Editing a nanobody against a VCBS repeat-containing protein

A phenylalanine lies among leucine and methionine side chains on a strand of the target, a VCBS repeat-containing protein from Chryseotalea sanaruensis. The site around it takes in neighbouring strands and an acidic loop. Nothing here is measured in the laboratory: structures and binding effects alike are computed predictions.

Target sequence: MFGQTNYISKDSLFRFKLSGNLEKVDEEGFHTIDTLEIIHTTSNRIIQTIKPDTKFENPNNYEAWKIIDINYDGNEDFILISGNGQYRDILYDFYIYDIKTGLFSKWESEFNDGANLINVRPSFDVVNKTITTYWHNTDTFQKTSIFKFFNGEYQLVEEYNQELDKETNGKFLITTHKKMVEGKWKLMEFEMISLQKEN

Starting nanobody: QVQLVESGGGLVQAGGSLRLSCAASGFTFIILSGHWYRQAPGKEREWVAAIDFRDGTTHYADSVKGRFTISRDNAKNTVYLQMNSLKPEDTAVYYCNVRVLGPRGERASYWGQGTQVTVSA

Computed backbone of the complex, before any changes:
Amino acid sequence: MFGQTNYISKDSLFRFKLSGNLEKVDEEGFHTIDTLEIIHTTSNRIIQTIKPDTKFENPNNYEAWKIIDINYDGNEDFILISGNGQYRDILYDFYIYDIKTGLFSKWESEFNDGANLINVRPSFDVVNKTITTYWHNTDTFQKTSIFKFFNGEYQLVEEYNQELDKETNGKFLITTHKKMVEGKWKLMEFEMISLQKEN
Amino acid sequence: QVQLVESGGGLVQAGGSLRLSCAASGFTFIILSGHWYRQAPGKEREWVAAIDFRDGTTHYADSVKGRFTISRDNAKNTVYLQMNSLKPEDTAVYYCNVRVLGPRGERASYWGQGTQVTVSA
Repeated sequence: MFGQTNYISKDSLFRFKLSGNLEKVDEEGFHTIDTLEIIHTTSNRIIQTIKPDTKFENPNNYEAWKIIDINYDGNEDFILISGNGQYRDILYDFYIYDIKTGLFSKWESEFNDGANLINVRPSFDVVNKTITTYWHNTDTFQKTSIFKFFNGEYQLVEEYNQELDKETNGKFLITTHKKMVEGKWKLMEFEMISLQKEN
Repeated sequence: QVQLVESGGGLVQAGGSLRLSCAASGFTFIILSGHWYRQAPGKEREWVAAIDFRDGTTHYADSVKGRFTISRDNAKNTVYLQMNSLKPEDTAVYYCNVRVLGPRGERASYWGQGTQVTVSA
């Protein structure tokens, strides 16, 4: 069922109106995010309309959007579901308020692709200024990445990784825990778990 | 760059022994694990043995259990393969492979050039 959700910013300057098949799926079985209207509260004028036109599956009912100060500049920002990754991962687009333009723009992070994704199931810790992400695309692949905001940017500071070892044709499940300590990566844990049956 | 130097291959009679060595050198890295693979003529490369460089845990293919022993020396960044009770079917090019954690936190693996082991009847 098509629906609308409203949020008023903490400074009461903006009202956000999100529309789509948010809680219930459409007739094809997908959730959708159709529009986000950003409204200046005192004038009641729409100052920005974002049309992501996103279809996605959400069997675990993750929140479609979240209002949060992502870059710690004192202005609220937001994230929106942008689609699925492989095996029902949930991906988000990050939008940052630009005080110079008065508009929200999509943030392009170097961590939107590659070995560690900042935009997969992000969990924000505003006290420690971290984003923890959970990338679980198969029973034999699980990755938790921790990004810390420092000097105006996010940096990877910790990773838990479990994956099937392709070079042995899957004879092992490999787990690694690494952490950034005083500017250097340290190996905290490593394990090779044999998947071979004992005779 | 990381370089692997393999040694210890050769010709040996069935029932004999050989010890292979693979020394890793180069940029700063942490070795996670050491491996030996082998490839006989006309066959696919097969995994033979592995050692966890952190705790010394070893693993073996069924075909070599009880005859081969993998070991490491963390101070020398070296992995070894002691091959005892050699059989003609052990004849192959043996390849060293190391899995590392690099200075930027990246996982990588490096391969040696291979060393021939020939076991005569």

Numbering is sequential along each chain and follows no antibody scheme. Every edit is made in the nanobody, on the best design so far, called the parent sequence.

1. Problem: What does R104G do in CDR3? Solution: The mutant ranks far lower than the parent sequence. R104 makes a backbone hydrogen bond to target W185, whereas the glycine mutant has no reliable predicted placement. Glycine has the same backbone atoms, but its flexibility may loosen the loop that presents them.

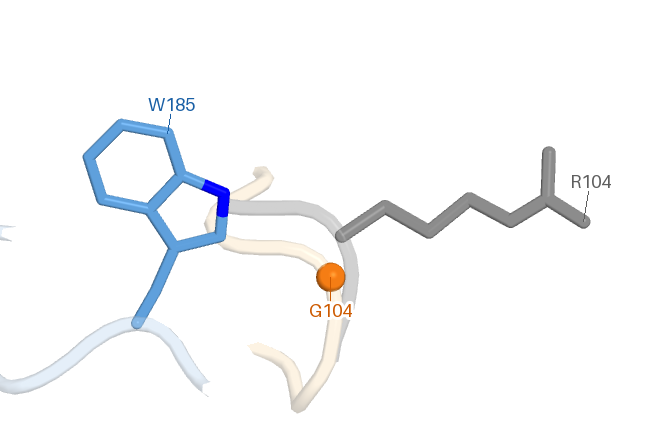
R104G beside target W185, with the old side chain in gray, the new residue in orange and target residues in blue. Throughout, dashed lines are the polar contacts of just the one model drawn; the discussion ignores those that don't recur across predictions.

2. Problem: How does S33D fare in CDR1? Solution: By the model, it is much less likely to bind. The small serine rests against target F190, and with aspartate no convincing complex emerges. Burying a charge beside an aromatic ring is probably costly, and the added size may matter too.

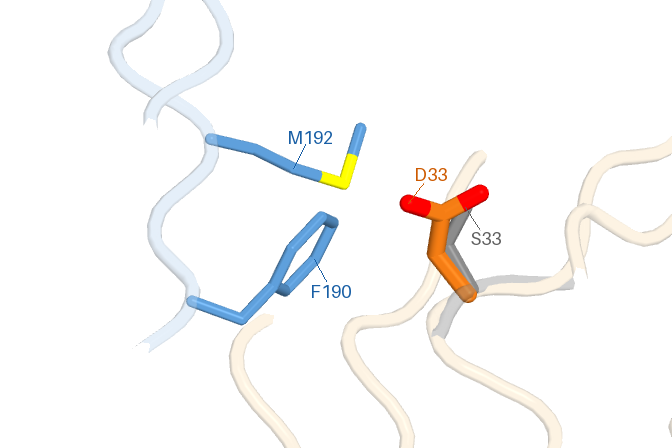
S33D, laid onto the earlier design's pose, near target F190 and M192.

3. Problem: What follows from L101H in CDR3? Solution: It comes out far behind in the prediction. Leucine lies against target K178, while the mutant's position on the target is uncertain. A rigid, more polar ring may be a poor partner for the hydrocarbon stem of that lysine.

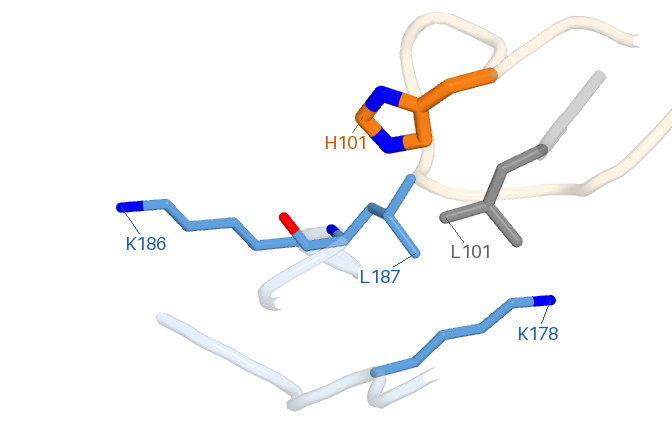
L101H with target K178, K186 and L187.

4. Problem: Where does L32I, in CDR1, rank? Solution: It ranks far lower. L32 touches both L187 and F190 of the target, and its isomer yields no dependable docking. Since both side chains are hydrophobic, shape is the likely issue: isoleucine branches closer to the backbone.

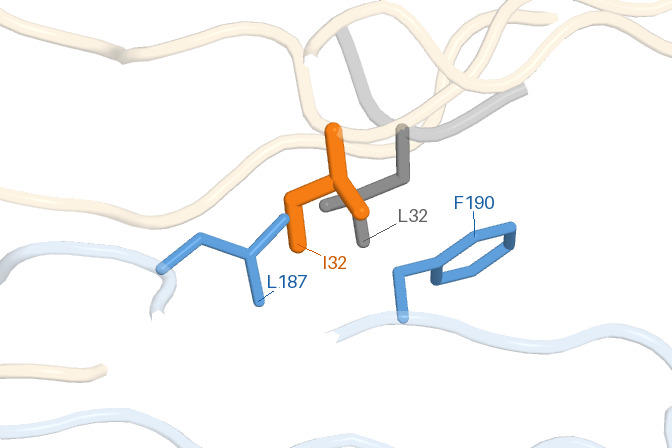
L32I beside target L187 and F190.

5. Problem: How does S33I perform in CDR1? Solution: It underperforms badly in silico. The serine's contact with target F190 gives way to a complex that cannot be modelled with confidence. As both a charged and a hydrophobic replacement fail, limited room is a plausible shared cause.

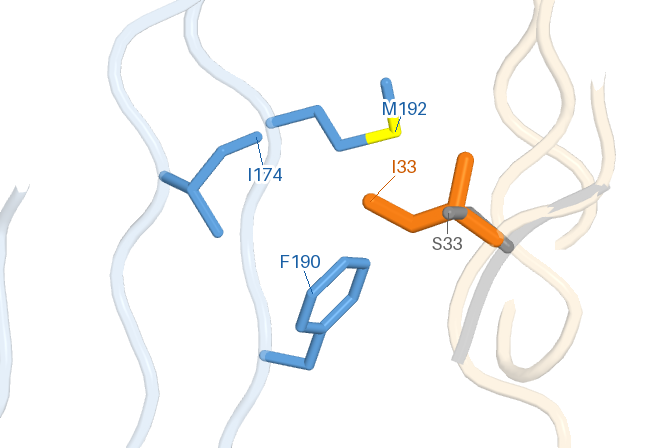
S33I, superposed on the earlier pose, with target I174, F190 and M192.

6. Problem: What happens with R107F in CDR3? Solution: The mutant ranks higher and becomes the parent sequence. Arginine forms a salt bridge with target E163, whereas phenylalanine settles against target T176 and K178. Nanobody L101 meanwhile loses its contact with K178. Covering the threonine methyl group and lysine stem with a flat ring may be worth more than the ion pair.

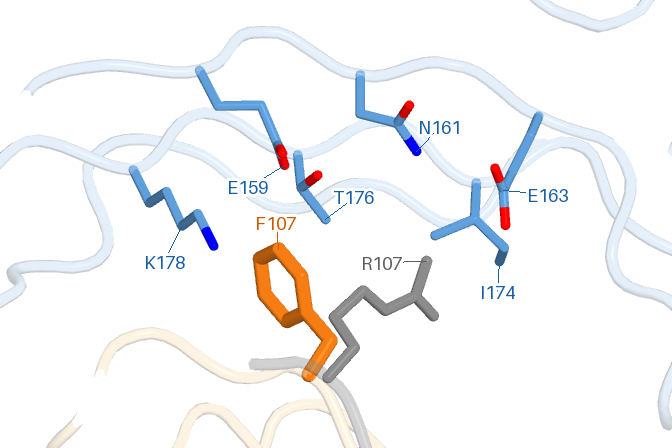
R107F among target residues including E163, T176 and K178.

7. Problem: What is the effect of G105W in CDR3? Solution: It is far inferior by the score. G105 hydrogen bonds through its backbone to target K178, and the tryptophan mutant finds no trustworthy fit. A bulky ring may prevent the loop from approaching so closely.

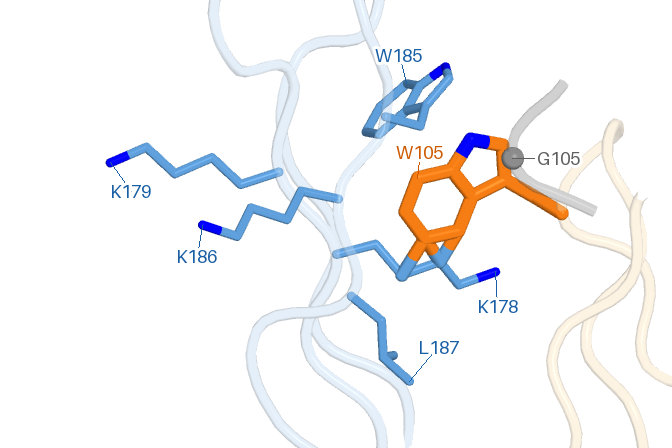
G105W near target K178, W185 and L187.

8. Problem: How does S33V, in CDR1, compare with the parent sequence? Solution: The prediction puts it far behind. Serine sits against target F190, but valine leaves the docking unresolved. Even this modest enlargement fails, which supports a tight space, although a need for the hydroxyl is also possible.

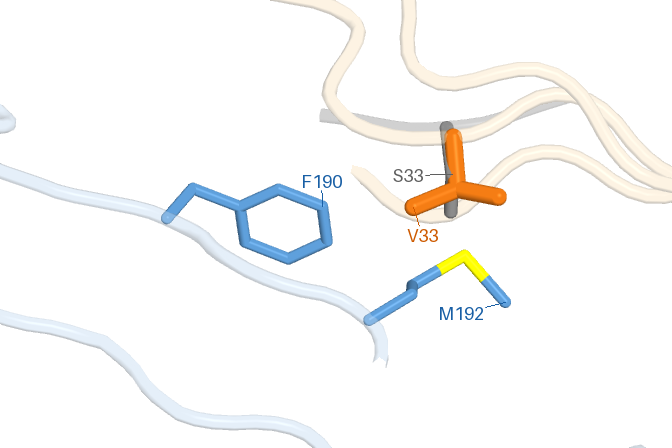
S33V beside target F190 and M192.

9. Problem: What does G105R do in CDR3? Solution: The model makes it much less likely to bind. Glycine's backbone bond to target K178 has no reliable counterpart, because the whole placement becomes doubtful. Arginine brings positive charge near a lysine, but crowding would account for the tryptophan result as well.

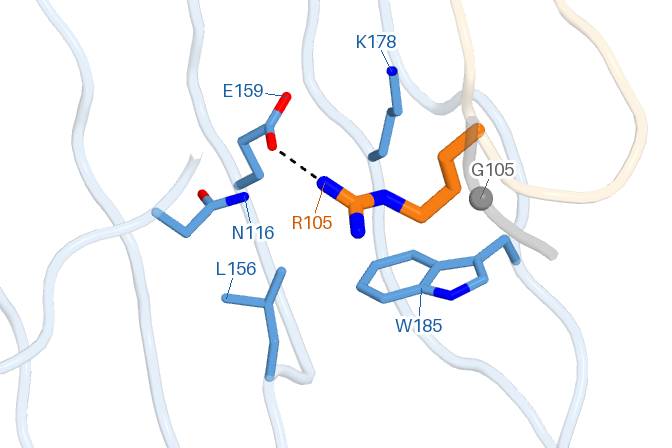
G105R with target residues including E159, K178 and W185.

10. Problem: How does A50M fare in CDR2? Solution: It ranks far lower. Alanine's methyl group meets target F172, and with methionine no credible arrangement is found. The longer chain probably overfills a space that alanine already occupies.

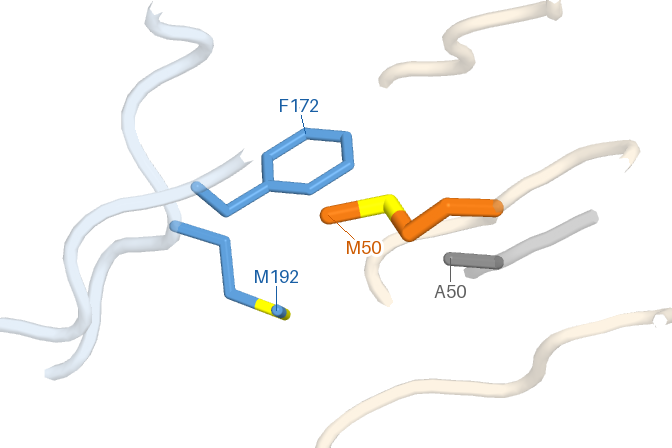
A50M near target F172 and M192.

11. Problem: What comes of R104I in CDR3? Solution: It ranks about level with the parent sequence, which keeps arginine. Both residues make the backbone hydrogen bond to target W185. Set beside R104G, this suggests that the charge is dispensable, while having a side chain helps hold the backbone in shape.

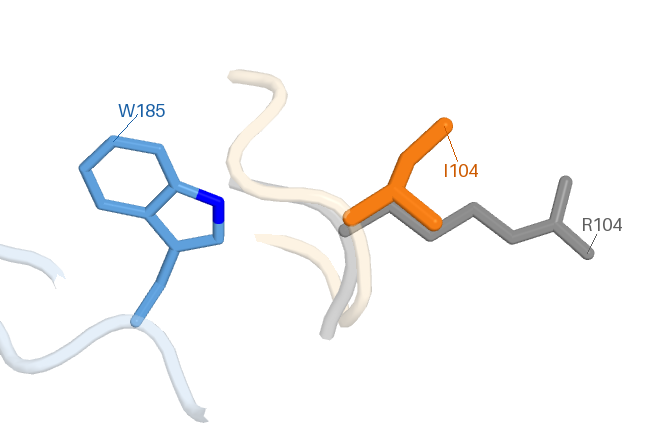
R104I beside target W185.

12. Problem: Where does G105Q, in CDR3, stand? Solution: In silico, it underperforms by a wide margin. The parent's backbone bond to target K178 again gives way to an uncertain complex. Aromatic, charged and neutral polar replacements all fail, so the loop may need glycine's small size or its unusual backbone angles.

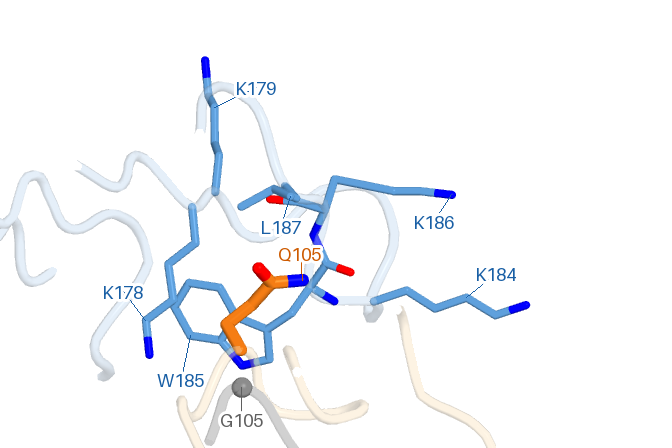
G105Q, laid onto the earlier pose, near target K178, W185 and L187.

13. Problem: What happens with R99G in CDR3? Solution: This mutant is far inferior by the score. R99 forms salt bridges with target D165 and E167 and also leans on E167. Glycine can supply none of this, which probably explains why the model cannot place the mutant reliably.

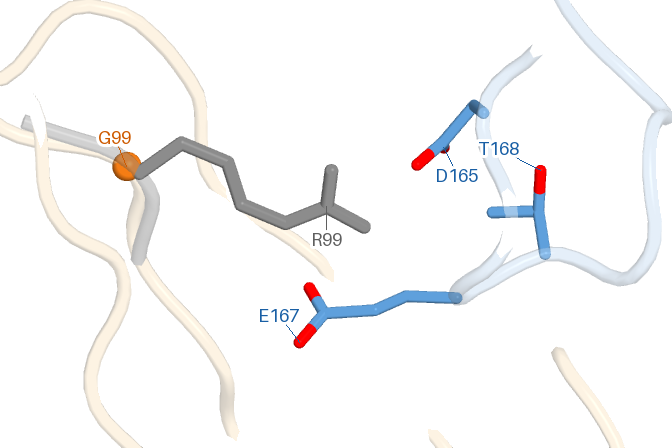
R99G, superposed on the earlier pose, with target D165, E167 and T168.

14. Problem: How does F107W perform in CDR3? Solution: It falls far behind in the prediction. Phenylalanine fits against target T176 and K178, while tryptophan gives no well-defined complex. Being aromatic is apparently not enough, and the double ring may be too large.

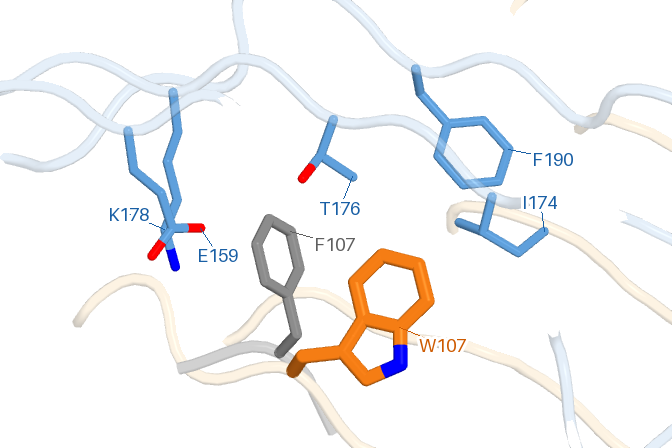
F107W among target residues including T176, K178 and F190.

15. Problem: What is the effect of L101R in CDR3? Solution: Binding is much less likely, by the model. In this parent sequence the leucine touches target L187, and arginine leaves the binding mode in doubt. Together with L101H, this suggests a preference for a nonpolar side chain here.

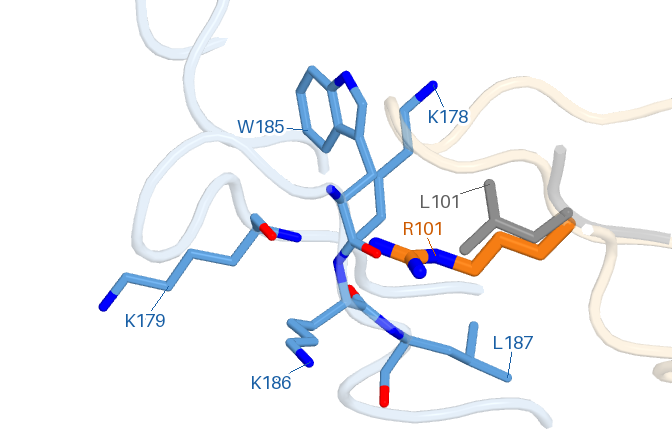
L101R, laid onto the earlier pose, near target K178, K186 and L187.

16. Problem: How does R99K, in CDR3, compare with the parent sequence? Solution: The two come out about even in the prediction, and arginine stays. Lysine retains the salt bridges to target D165 and E167 but loses the packing against E167. Given R99G, a positive charge that reaches the acidic loop seems to be what counts.

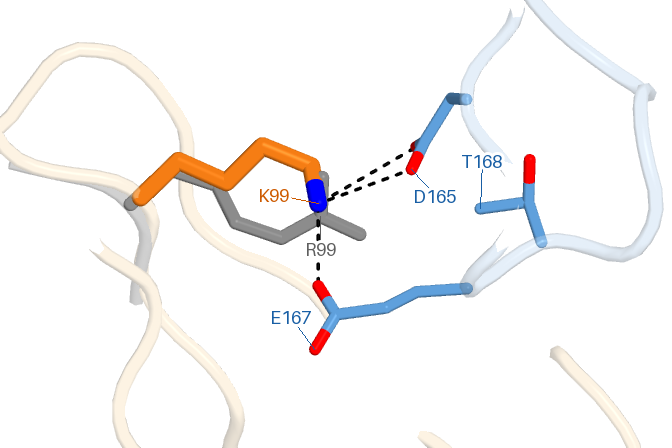
R99K with target D165, E167 and T168.

17. Problem: What does D52S do in CDR2? Solution: It outperforms the parent sequence in silico and is carried forward. Serine rests on target F190 as aspartate does, and nanobody L101 regains its contact with target K178. The unchanged partner at position 52 does not itself explain the gain, but a small neutral residue may be easier to bury against the ring.

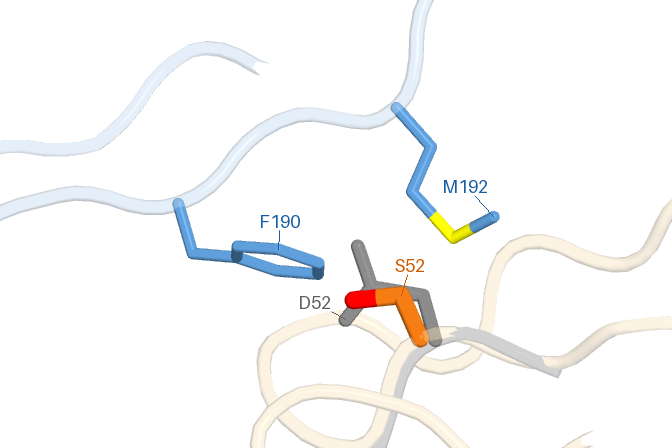
D52S beside target F190 and M192.

18. Problem: What follows from R54K in CDR2? Solution: It ranks about the same, so the edit is not kept. Lysine loses arginine's hydrogen bond to the backbone of target M188 but still lies along target E189 and F190. That hydrogen bond appears to add little.

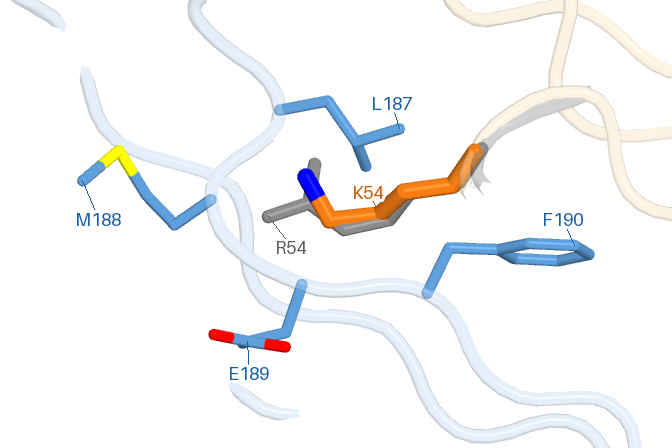
R54K with target L187, M188, E189 and F190.

The best design overall is R107F/D52S. It ranks far higher than the starting nanobody, and its interface is predicted with moderate confidence.

Final sequence: QVQLVESGGGLVQAGGSLRLSCAASGFTFIILSGHWYRQAPGKEREWVAAISFRDGTTHYADSVKGRFTISRDNAKNTVYLQMNSLKPEDTAVYYCNVRVLGPRGEFASYWGQGTQVTVSA

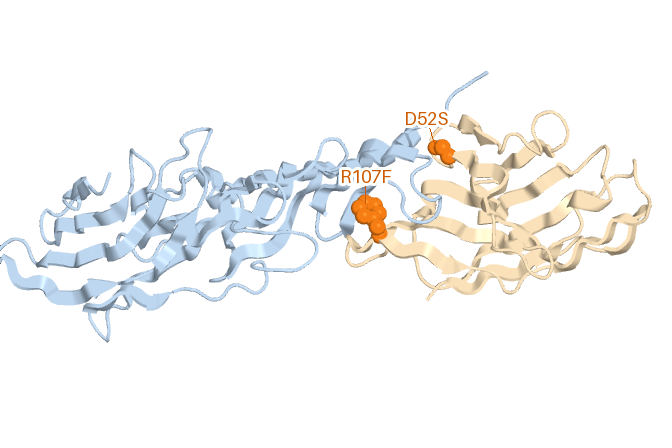
The final complex, with the target in pale blue, the nanobody in pale orange and the R107F/D52S side chains as orange spheres.

What does this target want from a binder? Around target F190, the predictions favor leucine at nanobody position 32 and small, neutral serines at 33 and 52, with arginine or lysine at 54. They prefer alanine to methionine at 50, which touches target M192 in the final design. Against target T176, K178 and L187, they favor the hydrophobic nanobody pair F107 and L101. The CDR3 backbone bonds to target K178 and W185 fare best with glycine at 105 and a side chain, either arginine or isoleucine, at 104.

At the acidic loop, the predictions favor a long, positive side chain at nanobody position 99, facing target D165 and E167. Other modelled contacts are untested by edits: nanobody Y37 and S109 hydrogen bond to target E167, nanobody W47 and H59 touch target F172, and nanobody K65 pairs with target E198.

The changes to avoid in the nanobody, by the model, are extra bulk at 33, 50 and 105, tryptophan at 107, isoleucine at 32, polar or charged residues at 101, and glycine at 99 or 104.